The target is an ImmA/IrrE family metallo-endopeptidase from Bacillaceae.

Target sequence: MIPKQVKVAGLNYVVEEKPYVGINNNKNFLGACDYDQTTIEILENISDERKEEVFVHELTHAIFEAAGYDEQDEEMINRLGKVLNQVLKDNPNMLSERKSPPELETGGETVKAIQKSLLEAERKEARIKGMR

Starting nanobody (VHH), numbered sequentially along the chain: QVQLVESGGGSVQPGESLRLSCQASGRISSILSMAWYRQAPGKQRELVARIYVDGSTKYGDSAWGRFTISRDNTRNTVYLQMTSLNVEDTAVYYCNGLYIDDDAPNEYDDYWGRGTQVTVSS

Structure prediction before any mutation:
């Protein structure tokens, strides 16, 4: 599932699902990223798996913007976003294991709760951008 | 272009069942979802049911428990099975389809049928 918000380089992007994502009703986009309003919009009437692809695409746009790329090639973003989405799905929790060394309880309940929280946080993660 | 043609509408009595069909034709590249909407006189168009490419579904409040959306395995026809119909179900029922644009894959195309009338009256 896609998150309701994601932080990119210190800026909090609000993530919204909409029945229509477009520019002045001229075109219908699967998603859009607004850098000034720090918003990501995703078309709601698509499968959950497709929403995740769209989200990672828009997230990739936001990352490139934050890195200082003023012009972005949509084909490159699309290709990168698809691979990034797969990397994130194949490697859940890959960065969250860098928390301070855990003093884990031997009983397992605390570890299980942590794992559940990390899996839930993971579902907040990646973007795909359409033109705005 | 994709064309959506609804069929199966008609007049029935309260409590009866009706099955609507929507056939898609034309250039059908990649489906995102297909849906049934309805518009009763004096009301806004509302979602009845939507089916996604993975087979998952979403139902509007008016349809819960009584209507079932399904898709033909040949992938070009979507059905709405309606049971326990009442007079409040009287409306024009519209087929909607969302498809990936072949020339701009970040974009989708939104298609609507012309509608089929369902009338429930004693």
């Amino acid at each position: 599932m896609i998150p309701k918000q994601v932080k990119v380089a210190g800026l909090n992007y609000v993530v919204e699902e909409k029945p229509y994502v477009g520019i002045n009703n001229n075109k219908n986009f699967l998603g859009a990223c607004d850098y000034d309003q720090t918003t990501i919009e995703i078309l709601e009437n698509i499968s959950d798996e497709r929403k995740e692809e769209v989200f990672v695409h828009e997230l990739t746009h936001a990352i490139f913007e934050a890195a200082g790329y003023d012009e972005q090639d949509e084909e490159m973003i699309n290709r990168l976003g698809k691979v990034l989405n797969q990397v994130l799905k194949d490697n859940p929790n890959m960065l969250s294991e860098r928390k301070s060394p855990p003093e884990l309880e031997t009983g397992g309940e605390t570890v299980k709760a942590i794992q559940k929280s990390l899996l839930e946080a993971e579902r907040k993660e990646a973007r795909i951008k359409g033109m705005r | 272009q994709v064309q959506l043609v609804e069929s199966g509408g008609g007049s029935v009595q309260p409590g009866e069942s009706l099955r609507l069909s929507c056939q898609a034709s034309g250039r059908i590249s990649s489906i995102l979802s297909m849906a049934w909407y309805r518009q009763a006189p004096g009301k806004q168009r509302e979602l009845v049911a939507r089916i996604y490419v993975d087979g998952s579904t979403k139902y509007g409040d008016s349809a819960w428990g009584r209507f079932t959306i399904s898709r033909d395995n040949t992938r070009n026809t979507v059905y709405l099975q309606m049971t326990s119909l009442n007079v409040e179900d009287t409306a024009v029922y519209y087929c909607n389809g969302l498809y990936i644009d072949d020339d701009a894959p970040n974009e989708y195309d939104d298609y609507w049928g012309r509608g089929t009338q369902v009338t429930v009256s004693s």

All structures here are computed models, and the binding outcomes are predictions drawn from them, not measurements.

The first step, R50T/Y108T, gives a large predicted loss against the starting design, which remains the baseline. The binder's Arg50 (CDR2) hydrogen-bonds to target Asn45. Its Tyr108 (CDR3) lies against target loop residues Asn28, Phe29 and Leu30 and strand residue Leu43, with a backbone hydrogen bond to Asn28. Threonine is probably too short for either job, but the variant has no reliable pose to inspect.

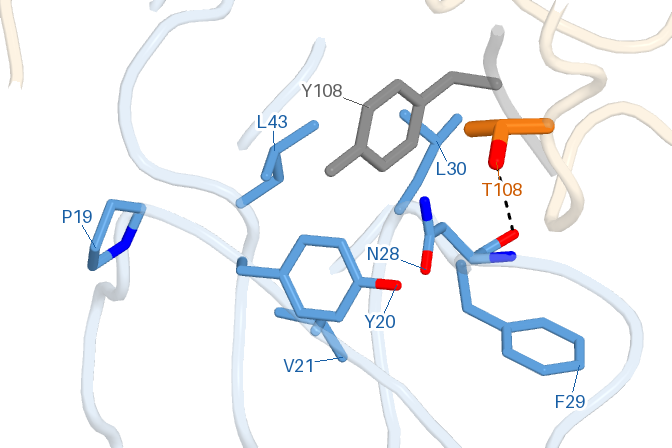
Y108T near target Asn28, Phe29, Leu30 and Leu43, with the old side chain gray, the new one orange and target residues blue. Throughout, dashed lines are the polar contacts of just the one model drawn; the description keeps to bonds found in a majority of the models.

L32D/V53I/E107M/D110N leaves predicted binding essentially unchanged and is not kept. In CDR1, Asp32 trades leucine's packing on target Ile46 and Arg50 for hydrogen bonds to Ser47 and a salt bridge with that arginine. Met107 still touches target Phe29 but gives up glutamate's salt bridge to Lys27, and the binder's hydrogen bonds to Asn45 disappear. Positions 53 and 110 have little or no contact. The gains and losses may simply cancel.

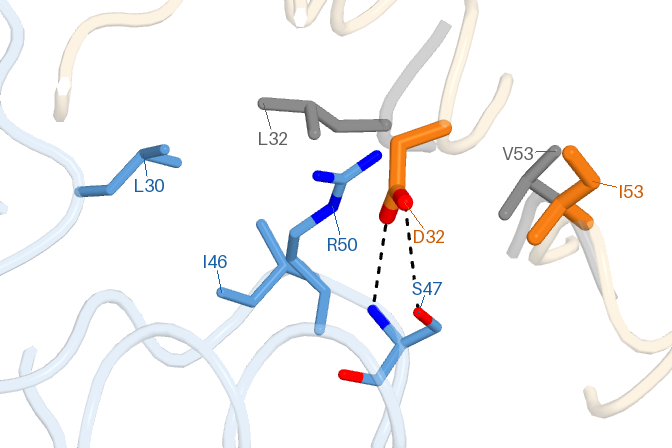
L32D/V53I with target Ile46, Ser47 and Arg50.

Y52N/Y108Q ranks far lower than the baseline. The binder's Tyr52 (CDR2) rests on the target loop formed by Asn45, Ile46 and Ser47, so this step swaps two interface rings for smaller polar amides. No convincing complex emerges, plausibly because too much packing surface is gone.

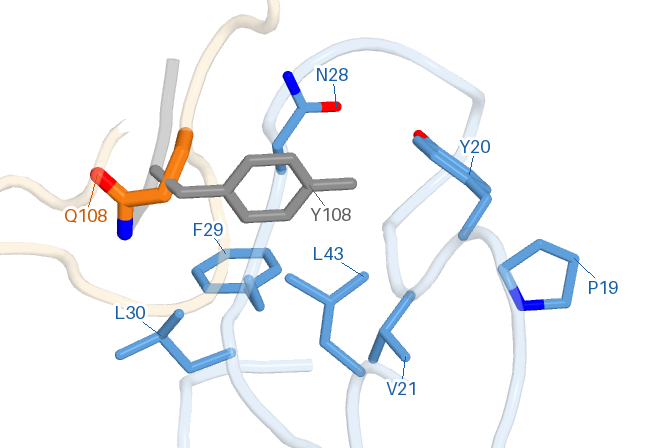
Y108Q, laid onto the earlier design's pose, near target Asn28, Phe29, Leu30 and Leu43.

With R50L/Y108I, predicted affinity falls sharply, again without a dependable pose. Leucine cannot make the binder arginine's hydrogen bond to target Asn45, and isoleucine lacks tyrosine's broad, flat face. Hydrophobicity alone seems insufficient at one or both positions.

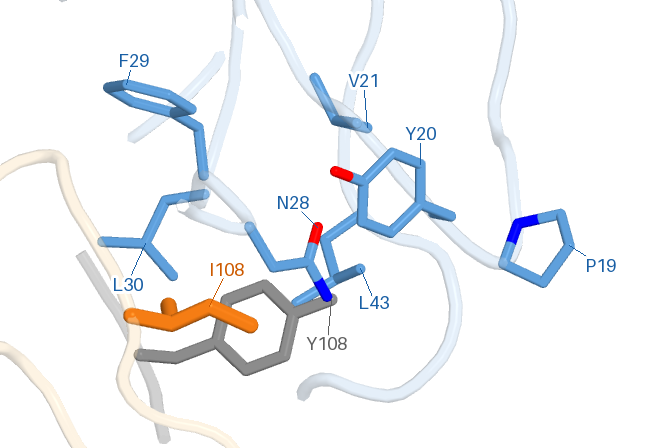
Y108I beside target Asn28, Phe29, Leu30 and Leu43.

L32E brings a predicted gain and becomes the baseline. Glu32 keeps leucine's packing on target Ile46 and Arg50, while adding a salt bridge to that helix arginine and hydrogen bonds to Ser47, including its backbone. Binder Leu98 and Ile100 also settle against Ile46 and Arg50, respectively, although Asn106 loses its hydrogen bond to target Glu74. Glutamate likely suits this spot because its methylene groups can pack while its carboxylate meets the positive charge.

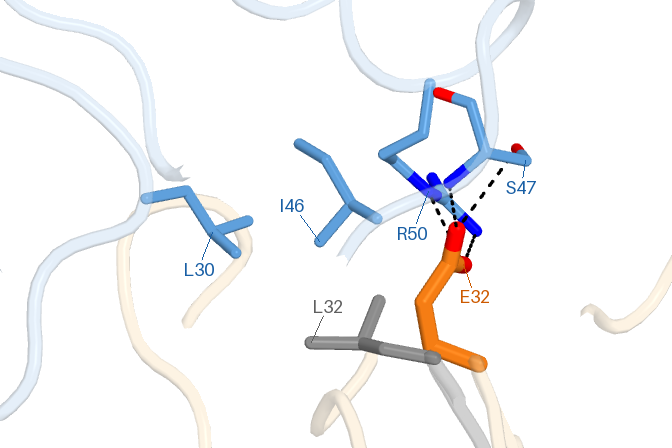
L32E with target Leu30, Ile46, Ser47 and Arg50.

E107R/Y108H is expected to reduce affinity greatly. Arg107 hydrogen-bonds to target Asn28 and still touches Phe29, but it puts a positive charge where glutamate paired with Lys27. His108 reaches the same target residues as tyrosine, with a smaller, more polar ring and weaker backbone bonding to Asn28. Charge reversal, poorer packing or both could be responsible.

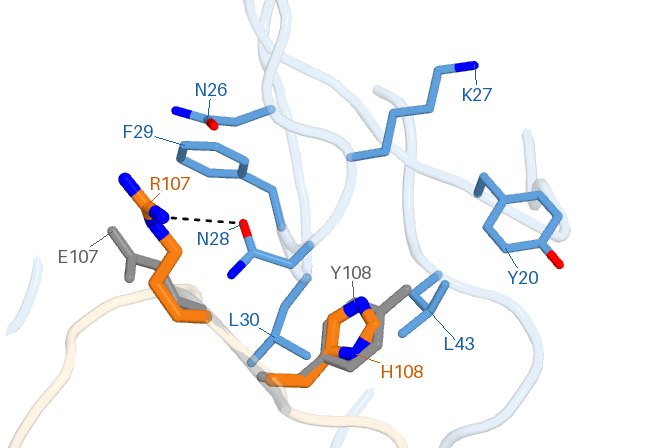
E107R/Y108H with target Lys27, Asn28, Phe29, Leu30 and Leu43.

Predicted binding is improved by I31F/Y52F, and both replacements join Glu32 in the baseline. Phe52 covers target Asn45, Ile46 and Ser47 as tyrosine does, suggesting that the hydroxyl is dispensable. Binder position 31 has no persistent target contact before or after. Binder Asn106 newly touches target His57, but the contacts do not clearly explain the gain or assign it to either replacement.

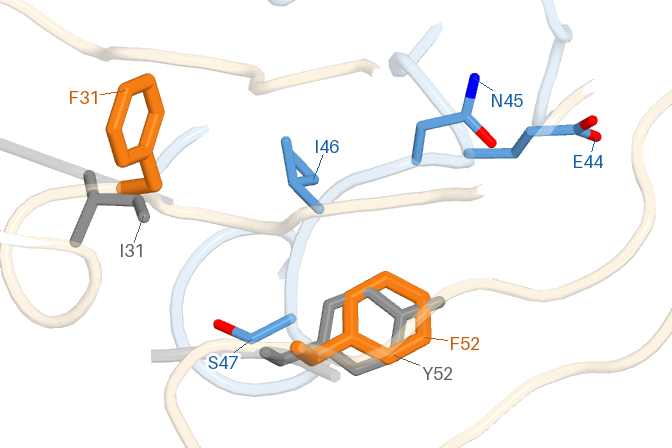
I31F/Y52F with target Glu44, Asn45, Ile46 and Ser47.

The L98I/Y108G step produces a large predicted loss. Gly108 preserves the backbone hydrogen bond to target Asn28, but all the packing on Asn28, Phe29, Leu30 and Leu43 goes. Ile98 retains target Asn45 and loses Ile46, while binder Asn106 loses a hydrogen bond to target Glu58. The missing ring is the likelier cause, though it is not tested alone.

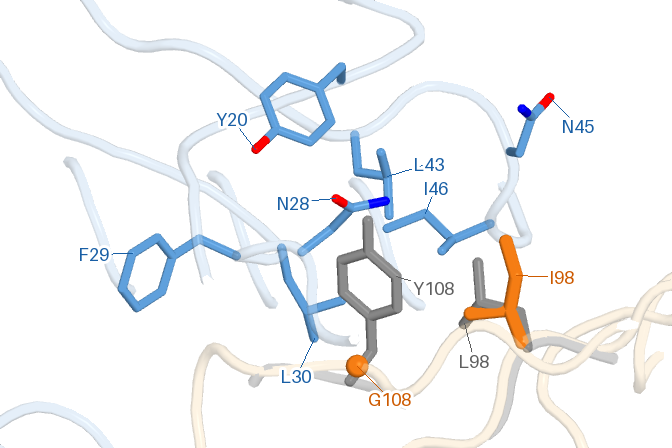
L98I/Y108G with target Asn28, Phe29, Leu30, Leu43, Asn45 and Ile46.

E107I makes no appreciable difference to predicted binding, so the baseline stays. In this background binder Glu107 only packs on target Phe29, with no salt bridge to Lys27, and isoleucine makes the same contact. The negative charge appears to be optional.

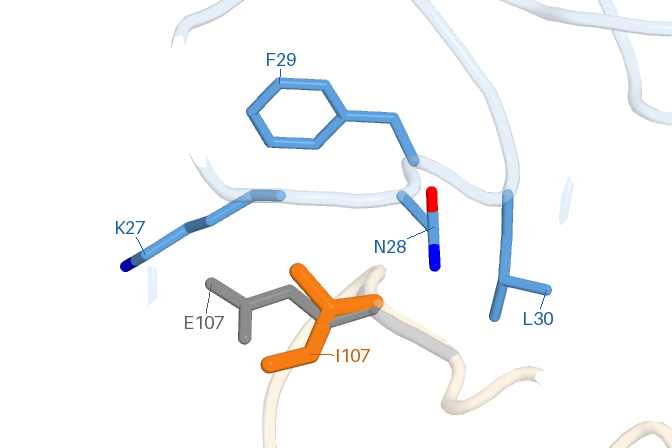
E107I next to target Lys27, Asn28, Phe29 and Leu30.

D54H/L98S/P105Y/Y108L ranks much lower and cannot be placed reliably on the target. Binder Asp54 only grazes Ser47, but the other replacements disturb more substantial contacts. Serine removes the hydrophobic bulk that Leu98 sets against Asn45 and Ile46, tyrosine displaces a rigid proline lying on target helix residues Glu74 and Asn78, and position 108 loses its ring. Any of these could unsettle CDR3.

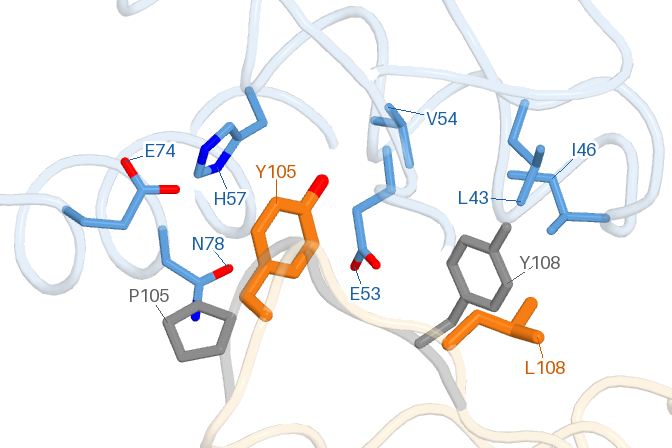
P105Y/Y108L with target Leu43, Ile46, His57, Glu74 and Asn78.

Predicted affinity drops steeply with S33Y/R50Y/L98T/E107D, which also lacks a trustworthy pose. In the baseline, binder Ser33 hydrogen-bonds to the backbone of target Asn45, while binder Arg50 and Leu98 contact the same residue. New tyrosines could crowd that site, and threonine offers less packing than leucine. Aspartate also shortens the side chain facing target Phe29. Tyr108 is untouched, so it is apparently not enough by itself.

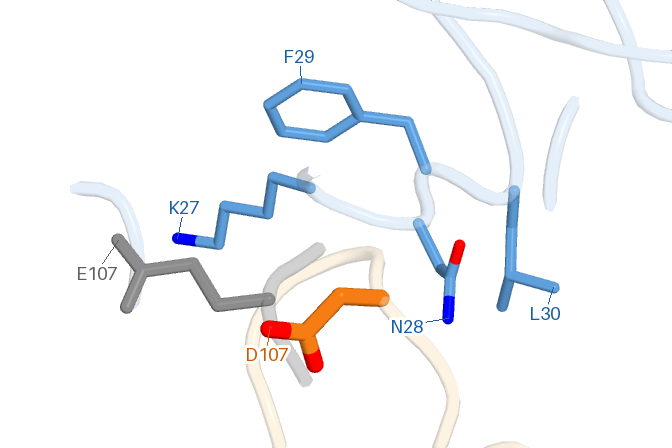
E107D near target Lys27, Asn28, Phe29 and Leu30.

For E32D/S33R/L98Y/I100L, predicted binding is greatly reduced. Asp32 keeps glutamate's interactions, Arg33 still bonds to the target Asn45 backbone, and Leu100 packs on target Leu30 and Arg50 just as isoleucine does. Tyr98 stays on Ile46 but exchanges Asn45 for Leu43. These modest shifts do not account for such a loss, although the extra bulk at 33 and 98 might strain the fit.

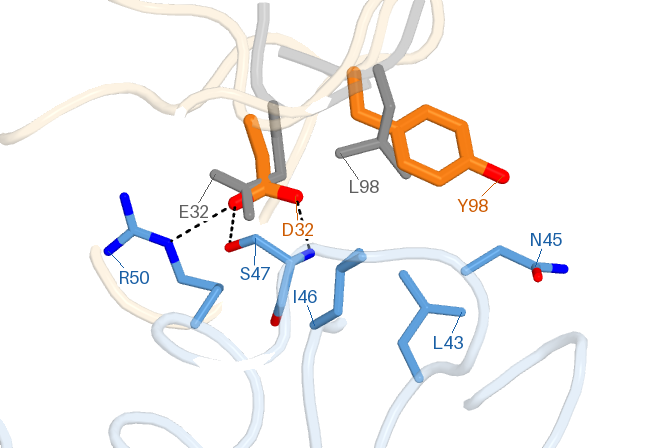
E32D/L98Y with target Leu43, Asn45, Ile46, Ser47 and Arg50.

F52M/I100M ranks lower than the baseline. Met52 still meets target Asn45, Ile46 and Ser47, and Met100 still meets Leu30 and Arg50, but binder Leu98 slips off Ile46. Flexible methionines may hold this patch less firmly than a ring and a branched side chain.

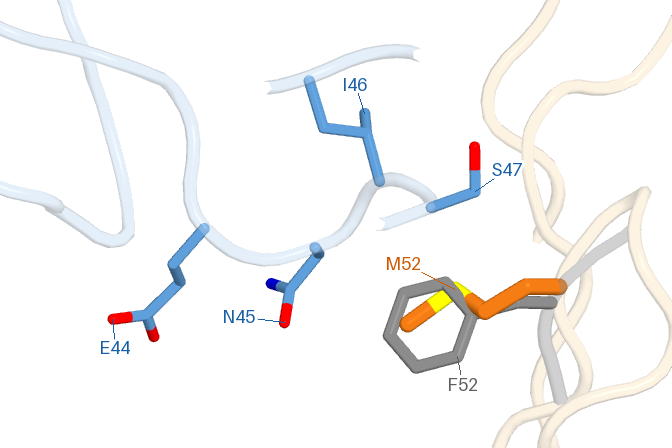
F52M against target Glu44, Asn45, Ile46 and Ser47.

D54N/K58Y, in CDR2, is expected to reduce affinity. Asn54 forms a hydrogen bond to target Glu49, where aspartate only brushes Ser47, and Tyr58 loses lysine's marginal contact with target Glu44. Removing a positive charge near that glutamate may cost something, but the contacts leave the result largely unexplained.

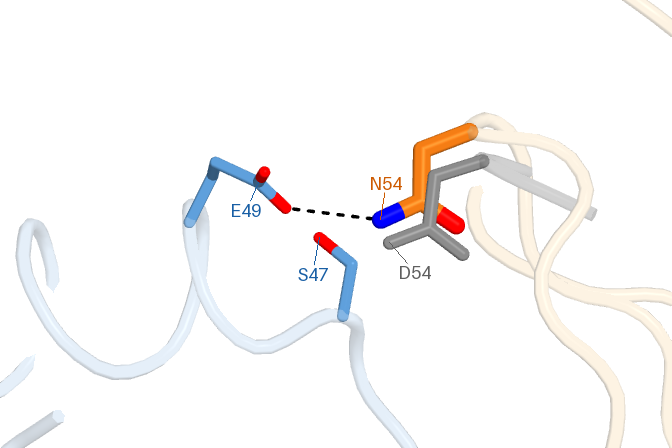
D54N with target Ser47 and Glu49.

Predicted affinity rises with L98I/I100Y/A104P/E107I, and this CDR3 variant becomes the baseline. Tyr100 offers a broader surface to target Leu30 and Arg50, Ile107 stays on Phe29, and Ile98 is left with only faint contacts. Pro104 makes no lasting contact but may stiffen the loop. The unchanged binder Asp102 gains a hydrogen bond to target Asn78 and a salt bridge with Lys82, while Asn106 leaves His57. These new helix contacts could explain the gain, though no single replacement can be credited, and E107I alone is neutral.

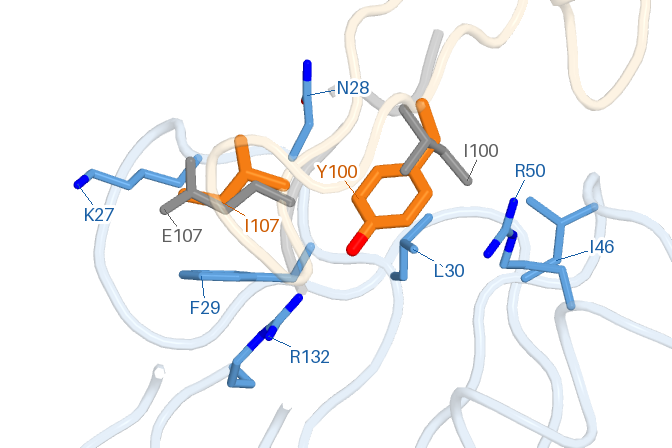
I100Y/E107I with target Lys27, Phe29, Leu30, Ile46 and Arg50.

S33D/F52L/D102P/Y108W leads to a large predicted loss, with no well-defined complex. Proline removes the binder carboxylate that engages target Asn78 and Lys82, leucine takes the ring away from Asn45 and Ile46, and aspartate puts a charge by the Asn45 backbone. Tryptophan is aromatic but may be too large for Tyr108's place. Their separate effects cannot be untangled.

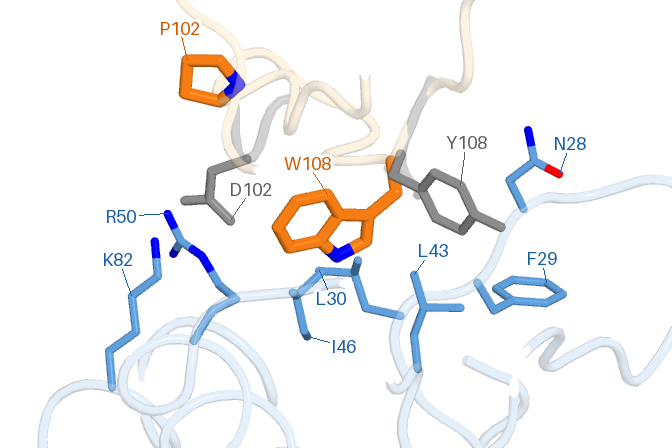
D102P/Y108W, laid onto the earlier design's pose, with target Asn28, Phe29, Leu30, Leu43 and Lys82.

The best design overall carries I31F/L32E/Y52F/L98I/I100Y/A104P/E107I. It ranks far higher than the start and has a confidently modelled interface.

Final sequence: QVQLVESGGGSVQPGESLRLSCQASGRISSFESMAWYRQAPGKQRELVARIFVDGSTKYGDSAWGRFTISRDNTRNTVYLQMTSLNVEDTAVYYCNGIYYDDDPPNIYDDYWGRGTQVTVSS

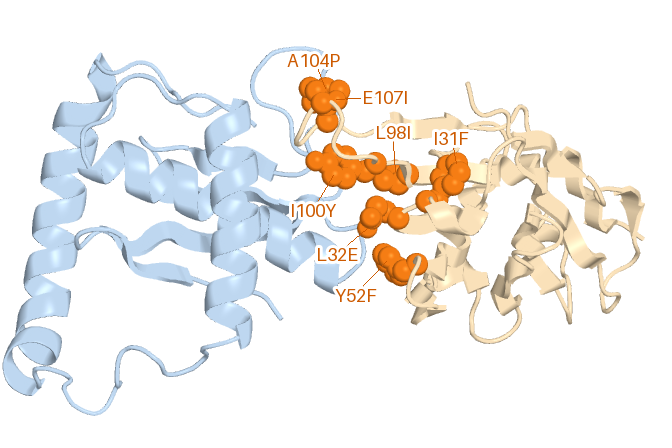
The final complex, with the target pale blue, the binder pale orange and side chains that differ from the start as orange spheres.

Around the target's Asn45–Ser47 loop and Arg50, the predictions favor glutamate at binder position 32, combining packing with hydrogen bonds and a salt bridge. This is the only gain traced to a single replacement. They also favor keeping binder Ser33 and Arg50 as hydrogen-bond partners for Asn45, with phenylalanine at 52 and tyrosine at 100 for packing.

Along the target's Asn28–Leu30 loop, they favor Tyr108 for its ring and backbone bonding, Asn106 for bonds to the Leu30 and Gly31 backbone, and a side chain at 107 that can rest on Phe29, whether glutamate or isoleucine. Binder Asp102 and Pro105 extend the interface to the helix bearing Asn78 and Lys82.

The models argue against replacing Tyr108, since every variant that does so ranks far lower, although each also carries other changes. With the same caveat, avoid losing the binder's Arg50 or its ring at 52, putting bulky or charged residues at 33, and placing a positive charge at 107 near target Lys27.